# Shaping a nanobody against EthD

The starting design is a nanobody (VHH) for which modelling finds no reliable way to sit on its target, the ethyl tert-butyl ether degradation protein EthD from Pseudomonadota.

Target sequence: MEKIATGATHDDPTVTFYVIYTGGPDARFDRNWYVDHHLPLVMKSWSKYGLESVAALFRSGEQNGTQVICECNFRDMAAVHAAFDSPEAAAVMADVIHFTELMPQRLRVVPI

Starting nanobody: EVQLVESGGGLVQAGGSLRLSCVASGITISDNYMAWYRQPPGNERDWVATIVGDSIKYADSVKGRFTVSRDNAKNTLYLQMNSLEPEDTATYYCWDLKYMIWGQGTLVTVSS

Modelled complex:
Amino acid sequence: MEKIATGATHDDPTVTFYVIYTGGPDARFDRNWYVDHHLPLVMKSWSKYGLESVAALFRSGEQNGTQVICECNFRDMAAVHAAFDSPEAAAVMADVIHFTELMPQRLRVVPI
Amino acid sequence: EVQLVESGGGLVQAGGSLRLSCVASGITISDNYMAWYRQPPGNERDWVATIVGDSIKYADSVKGRFTVSRDNAKNTLYLQMNSLEPEDTATYYCWDLKYMIWGQGTLVTVSS
Repeated sequence: MEKIATGATHDDPTVTFYVIYTGGPDARFDRNWYVDHHLPLVMKSWSKYGLESVAALFRSGEQNGTQVICECNFRDMAAVHAAFDSPEAAAVMADVIHFTELMPQRLRVVPI
Repeated sequence: EVQLVESGGGLVQAGGSLRLSCVASGITISDNYMAWYRQPPGNERDWVATIVGDSIKYADSVKGRFTVSRDNAKNTLYLQMNSLEPEDTATYYCWDLKYMIWGQGTLVTVSS
């Protein structure tokens, strides 16, 4: 089976998760807390397990549906499991109440 | 296999009370970020309440009428619903953030 050429120099499969928050445009999402406190906490908590980057995108406009997307890149799937099962995971999850009541949903993407 | 099972729904007159249960199996739910959502007939799921550790937050529409609690020995999340109104009619779901799973839901019908 041929590998799809991407220009990457690694043979290791990286793993990308999107964490999406869906709801109405008026639902509470404290952007400043998310960017200034939550994402740094996530990086601090999980970089040692193989989390490589996080990036947040906020929807423009006032429609229902996806309001916030976080792109989370992990070194590999073992890193994802280590992070989600880590002792630090409890603090990461507990911080969600500080910025939103929207239900976060994970979407794993895989290259073809 | 991780599973959440909601129960305790039914038909109740306005002003009445119900207690919903969400029993977890395959996981321990202590300290997890868990939430109750509800889906009124023909509508999207709405947030009701969240518990993480000992911290609890409620939607404005249910504040003072609904109470969330967690019994770690029974691995069960509860929603006590008092002073029920016809607008509380919905299928109620519990959610666990760590495993990103729903229960099957339990129907609550409040008649006037």

None of these binders has been made or assayed; all structures and outcomes are computed. Each mutant is compared with the template, the best design so far. Numbering is sequential along each chain rather than by an antibody scheme, and residues belong to the nanobody unless marked as the target's.

## The CDR3 loop

Are L97W and M100E likely to improve, impair or maintain binding? They likely improve it greatly, and this mutant becomes the template. A defined pose appears, with W97 against target F84, M93, P104 and R106, hydrogen-bonding to the P104 backbone and, through its own backbone, to R106. E100 forms a salt bridge with target R106. A broad ring on a nonpolar patch and an acid beside an arginine both make sense, though their contributions cannot be separated.

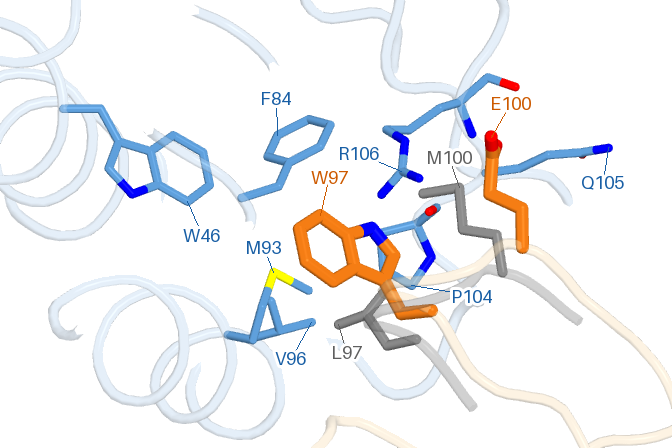
L97W and M100E near target F84, M93, P104 and R106, with old side chains gray, new ones orange and target residues blue. Here and below, any dashes link polar atoms that lie close in one sampled model; only those that persist from model to model count as bonds in the text.

## CDR2 and position 100

Should the S55D, K57Y mutant bind worse than the template? Yes, it is predicted to. D55 makes no lasting contact, where serine grazed target I97. Y57 still rests on I97 but gives up lysine's salt bridge to target E101, which may matter more than escaping the like charge of target R28. Neighbouring contacts also shift, with Y33 leaving target P104 and W47 reaching I97.

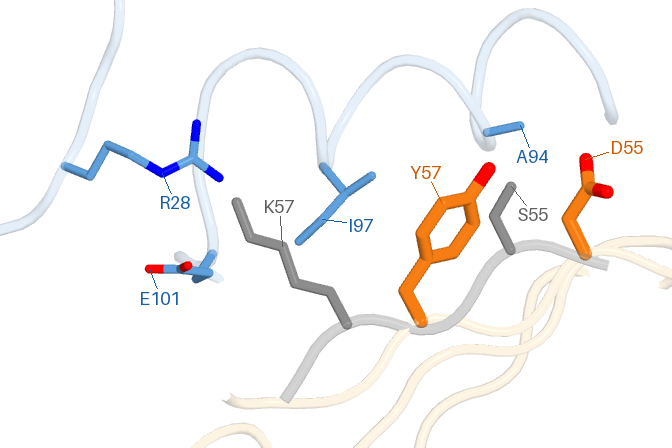
K57Y and S55D with target R28, A94, I97 and E101.

How would V52T and E100D change the interaction? They are expected to weaken it. V52 lies against the target's helical M93 and A94, whereas the more polar threonine keeps only A94. Aspartate, a carbon shorter than glutamate, seems unable to reach target R106 for the salt bridge.

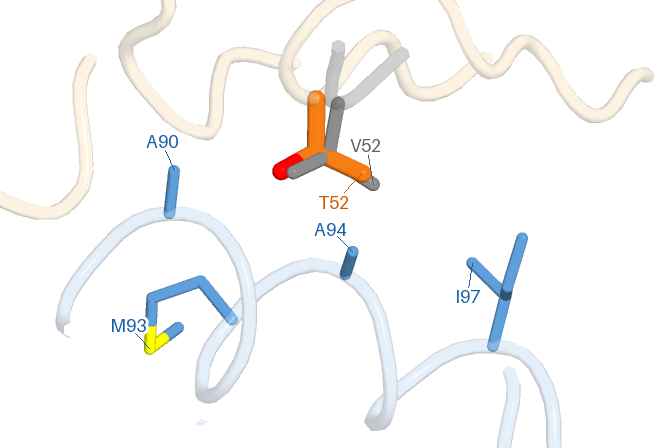
V52T with target A90, M93, A94 and I97.

What binding outcome follows from V52L and E100R? Predicted binding is severely impaired, and no reliable pose remains. Arginine puts a positive charge where glutamate paired with target R106, so repulsion is plausible. Leucine may also crowd valine's place by target M93 and A94.

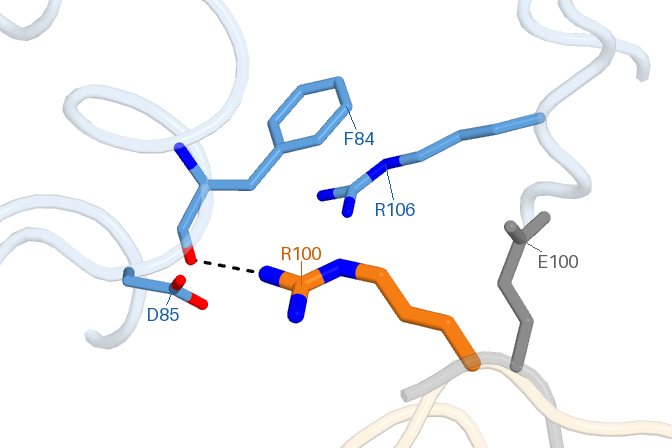
E100R with target F84, D85 and R106.

## The aromatic and basic residues of CDR3

Is binding gained or reduced with W97M and K98Y? It is sharply reduced in the prediction, and the pose dissolves. Methionine lacks the flat ring that spans target F84, M93 and P104. Tyrosine cannot reproduce the salt bridge between K98 and target D85.

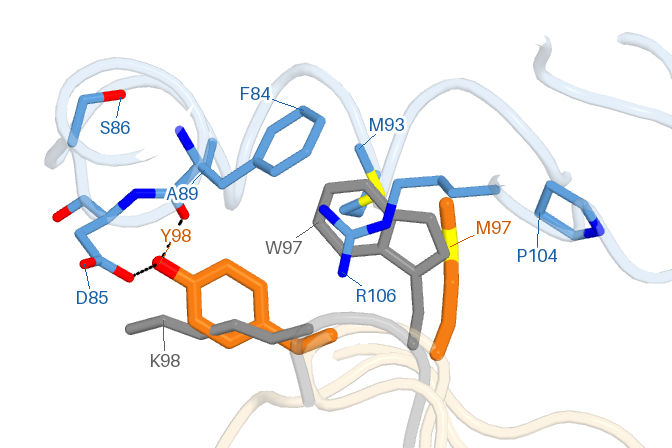
W97M and K98Y with target F84, D85, M93, P104 and R106.

Do W95N and K98N hurt binding? Yes, modelled binding suffers badly, with no settled placement. W95 covers the target's loop residues M103 and P104, a nonpolar surface probably ill suited to a small amide. N98, being neutral, also removes the charge facing target D85.

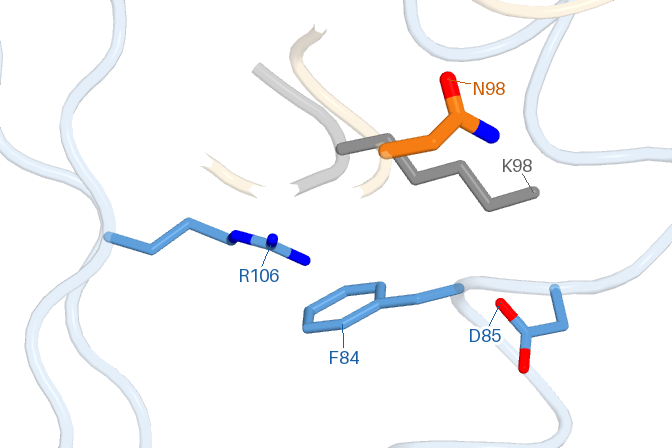
K98N with target F84, D85 and R106.

## The CDR loops along the target's helical surface

Would V52I and K57V improve, impair or maintain binding? They likely impair it greatly, although a pose survives. I52 adds target A90 to valine's contacts, while V57 keeps target I97 but loses the E101 salt bridge, as Y57 did. Elsewhere, Y33 leaves target V96, T50 leaves target I97, and W97 loses its hydrogen bond to target P104. An added contact can thus accompany a poorer overall fit.

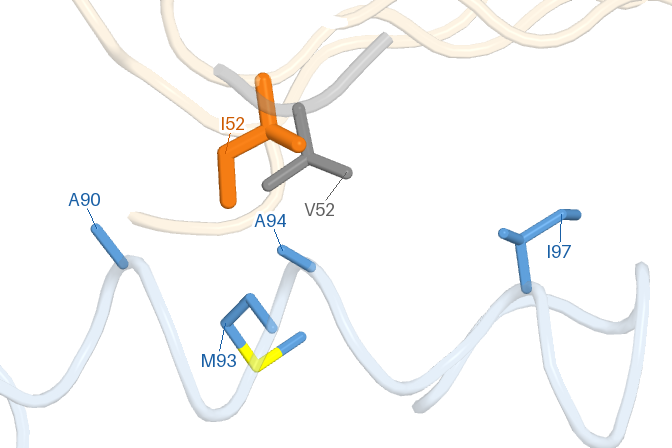
V52I with target A90, M93, A94 and I97.

Should the Y33F, K98L mutant bind less well than the template? Yes, far less well by prediction, and it finds no dependable pose. Y33 in CDR1 rests on target M93, V96 and P104, and phenylalanine removes only its hydroxyl. Leucine removes the charge that pairs with target D85. That looks the larger change, but either could be responsible.

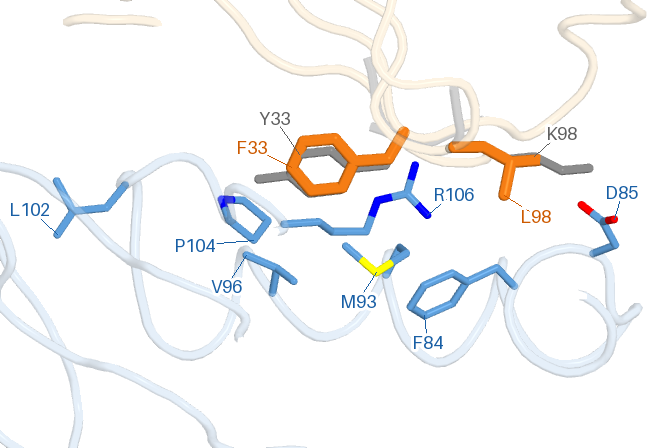
Y33F and K98L with target D85, M93, V96, P104 and R106.

What would G53I and K98R do to the interaction? They are predicted to strengthen it greatly, and this mutant becomes the template. I53 reaches target A90, where glycine had no stable contact. R98 packs less on target D85 than lysine did, but preserves that salt bridge and the backbone hydrogen bond to target R106. The new nonpolar contact, arginine's broader charged group or both may help, even though T50 slips off target I97 in this model.

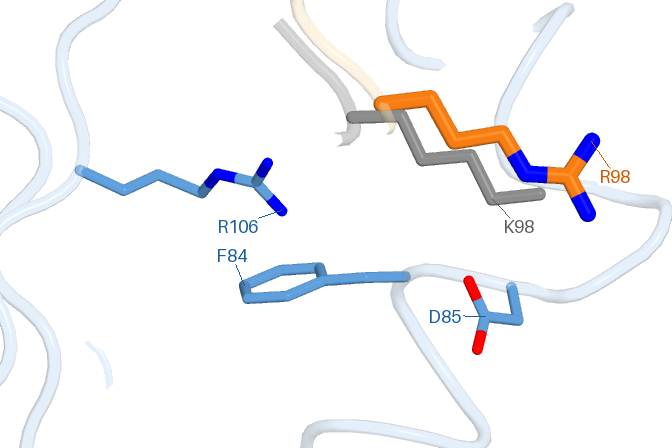
K98R with target F84, D85 and R106.

How does binding fare with Y33T and V52I? It is computed to be heavily impaired, without a convincing pose. Threonine is probably too short to span target M93, V96 and P104 as tyrosine does. I52 adds bulk by target M93 and A94, and was also present in an earlier mutant that fared poorly.

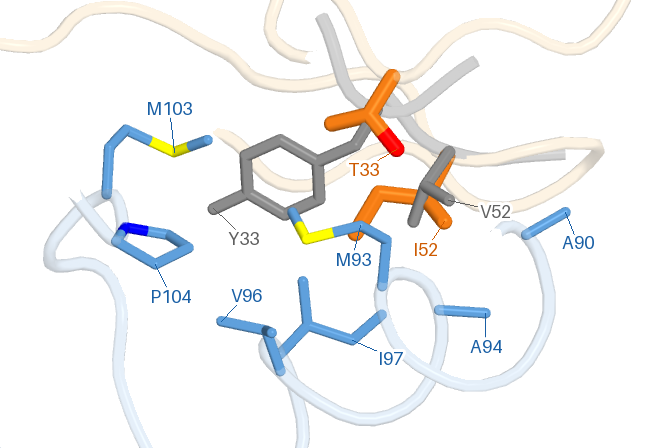
V52I and Y33T with target M93, A94, V96 and P104.

Do Y33R and W97G bring a gain or a reduction in binding? The model predicts a steep reduction and cannot place the nanobody reliably. Glycine deletes the ring that, in this template, contacts target W46, F84, M93 and R106. Arginine brings a charge to Y33's nonpolar site, so both aromatic contacts around target M93 are probably compromised.

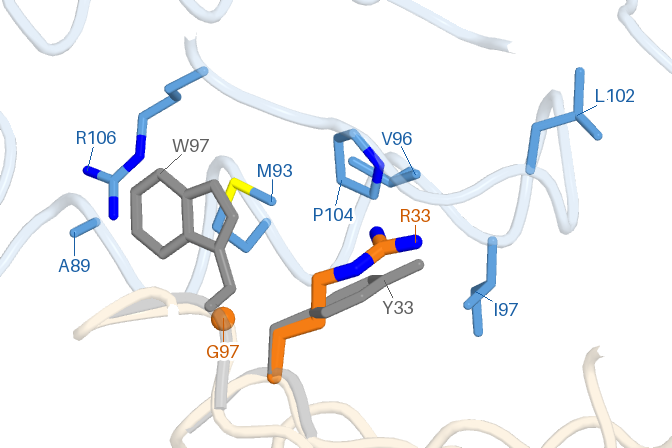
Y33R and W97G, laid onto the earlier design's pose, with target M93, V96, P104 and R106.

## The edges of the interface

Is binding harmed by S30K and S55G? No, they are predicted to help, and this mutant becomes the template. Position 30 has no lasting target contact before or after, and position 55 only brushes target I97 either way. V52 shifts from target M93 to I97. Glycine might ease the CDR2 turn, but the contacts do not clearly explain the gain.

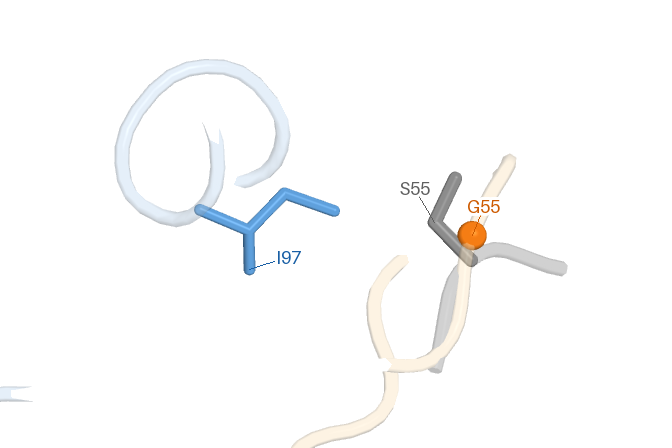
S55G with target I97.

Are I56Y and E100V likely to raise, lower or maintain affinity? They likely lower it. Tyrosine only skims target I97, just as isoleucine did. Valine cannot form the salt bridge to target R106, and R98 loses its own to target D85. These losses plausibly outweigh a new contact between W95 and target P104.

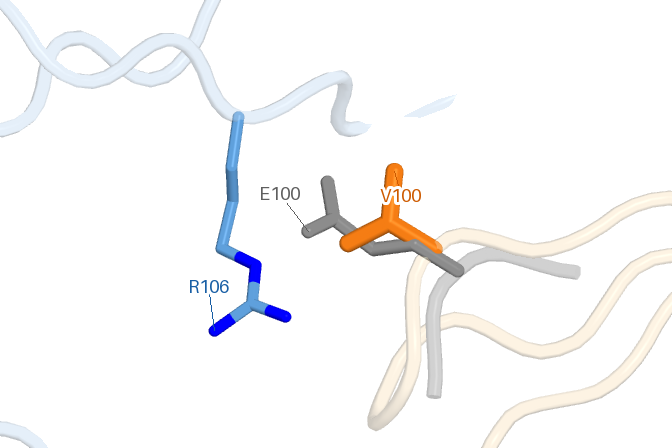
E100V with target R106.

## The nonpolar centre

Should the Y33W, G55A mutant bind worse than the template? Yes, much worse in the model, which no longer settles on a pose. Tryptophan may be too bulky for tyrosine's place among target M93, V96 and P104. Alanine, near target I97, could restrict the turn, although the earlier templates accommodate serine there.

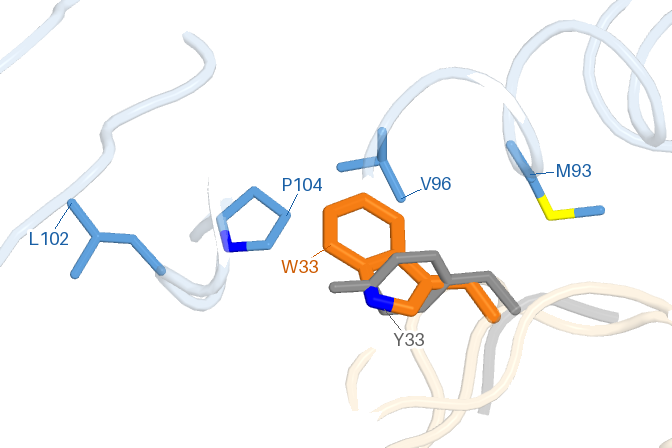
Y33W with target M93, V96, L102 and P104.

How would Y33G and V52F alter the interaction? They are expected to weaken it drastically, leaving no trustworthy pose. Glycine strips away the ring lying on target M93, V96 and P104. Phenylalanine needs much more room than valine beside target A94 and I97, and evidently does not compensate.

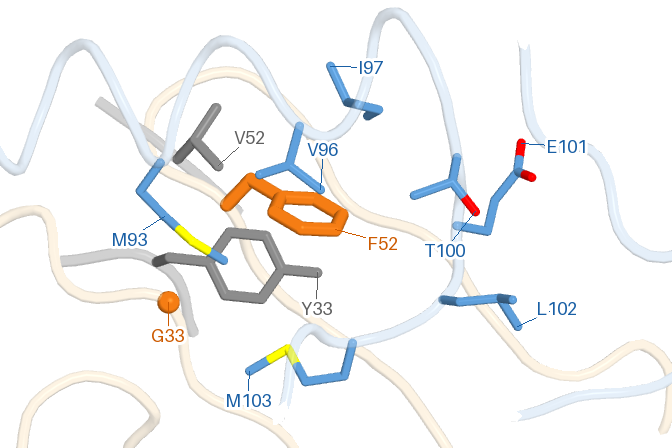
V52F and Y33G with target M93, V96, I97 and M103.

What is the outcome for T50L and W95R? Predicted binding is greatly impaired, and the placement becomes uncertain. T50 is back against target I97 in this template, and leucine may crowd it. Arginine puts a charge where W95 covers nonpolar target M103.

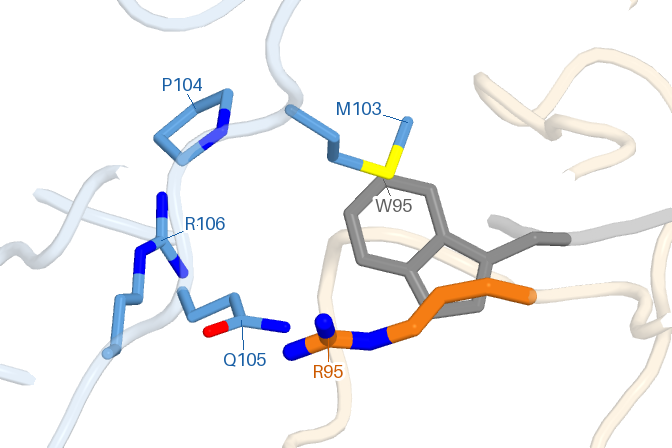
W95R with target M103, P104, Q105 and R106.

## What EthD wants from a binder

The best design carries S30K, G53I, S55G, L97W, K98R and M100E. It has a confidently modelled interface and is predicted to bind far better than the start.

Final nanobody: EVQLVESGGGLVQAGGSLRLSCVASGITIKDNYMAWYRQPPGNERDWVATIVIDGIKYADSVKGRFTVSRDNAKNTLYLQMNSLEPEDTATYYCWDWRYEIWGQGTLVTVSS

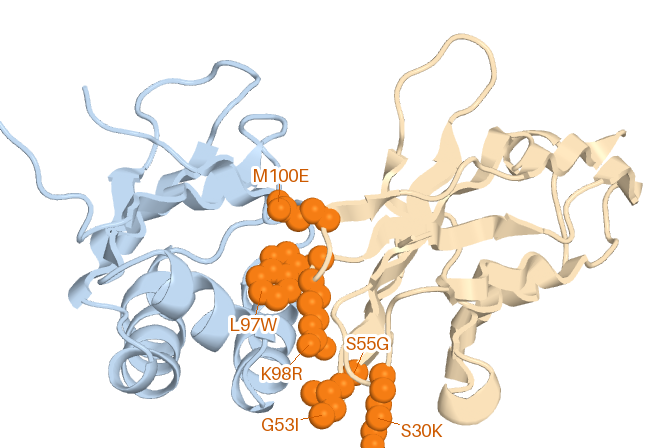
The final complex, with the target pale blue, the binder pale orange and side chains that differ from the start as orange spheres.

The predictions favor an aromatic centre: W97 on target F84, M93 and R106, Y33 on target M93, V96 and P104, and W95 on target M103, alongside framework Y37 and W102. Along the helical surface they favor compact T50 and V52 by target I97 and A94, nonpolar I53 on target A90, and glycine at 55.

Around this centre they favor long side chains of complementary charge: K57 for target E101, R98 for target D85 and E100 for target R106. The backbones at 97 and 98 also hydrogen-bond to target R106.

The changes to avoid are replacing the central aromatics, making position 52 larger or more polar, removing the positive charge at 57 or 98, and shortening, neutralising or reversing the acid at 100. Because every mutant carries two replacements, these preferences are inferred from recurring patterns, and none is established for a single position alone.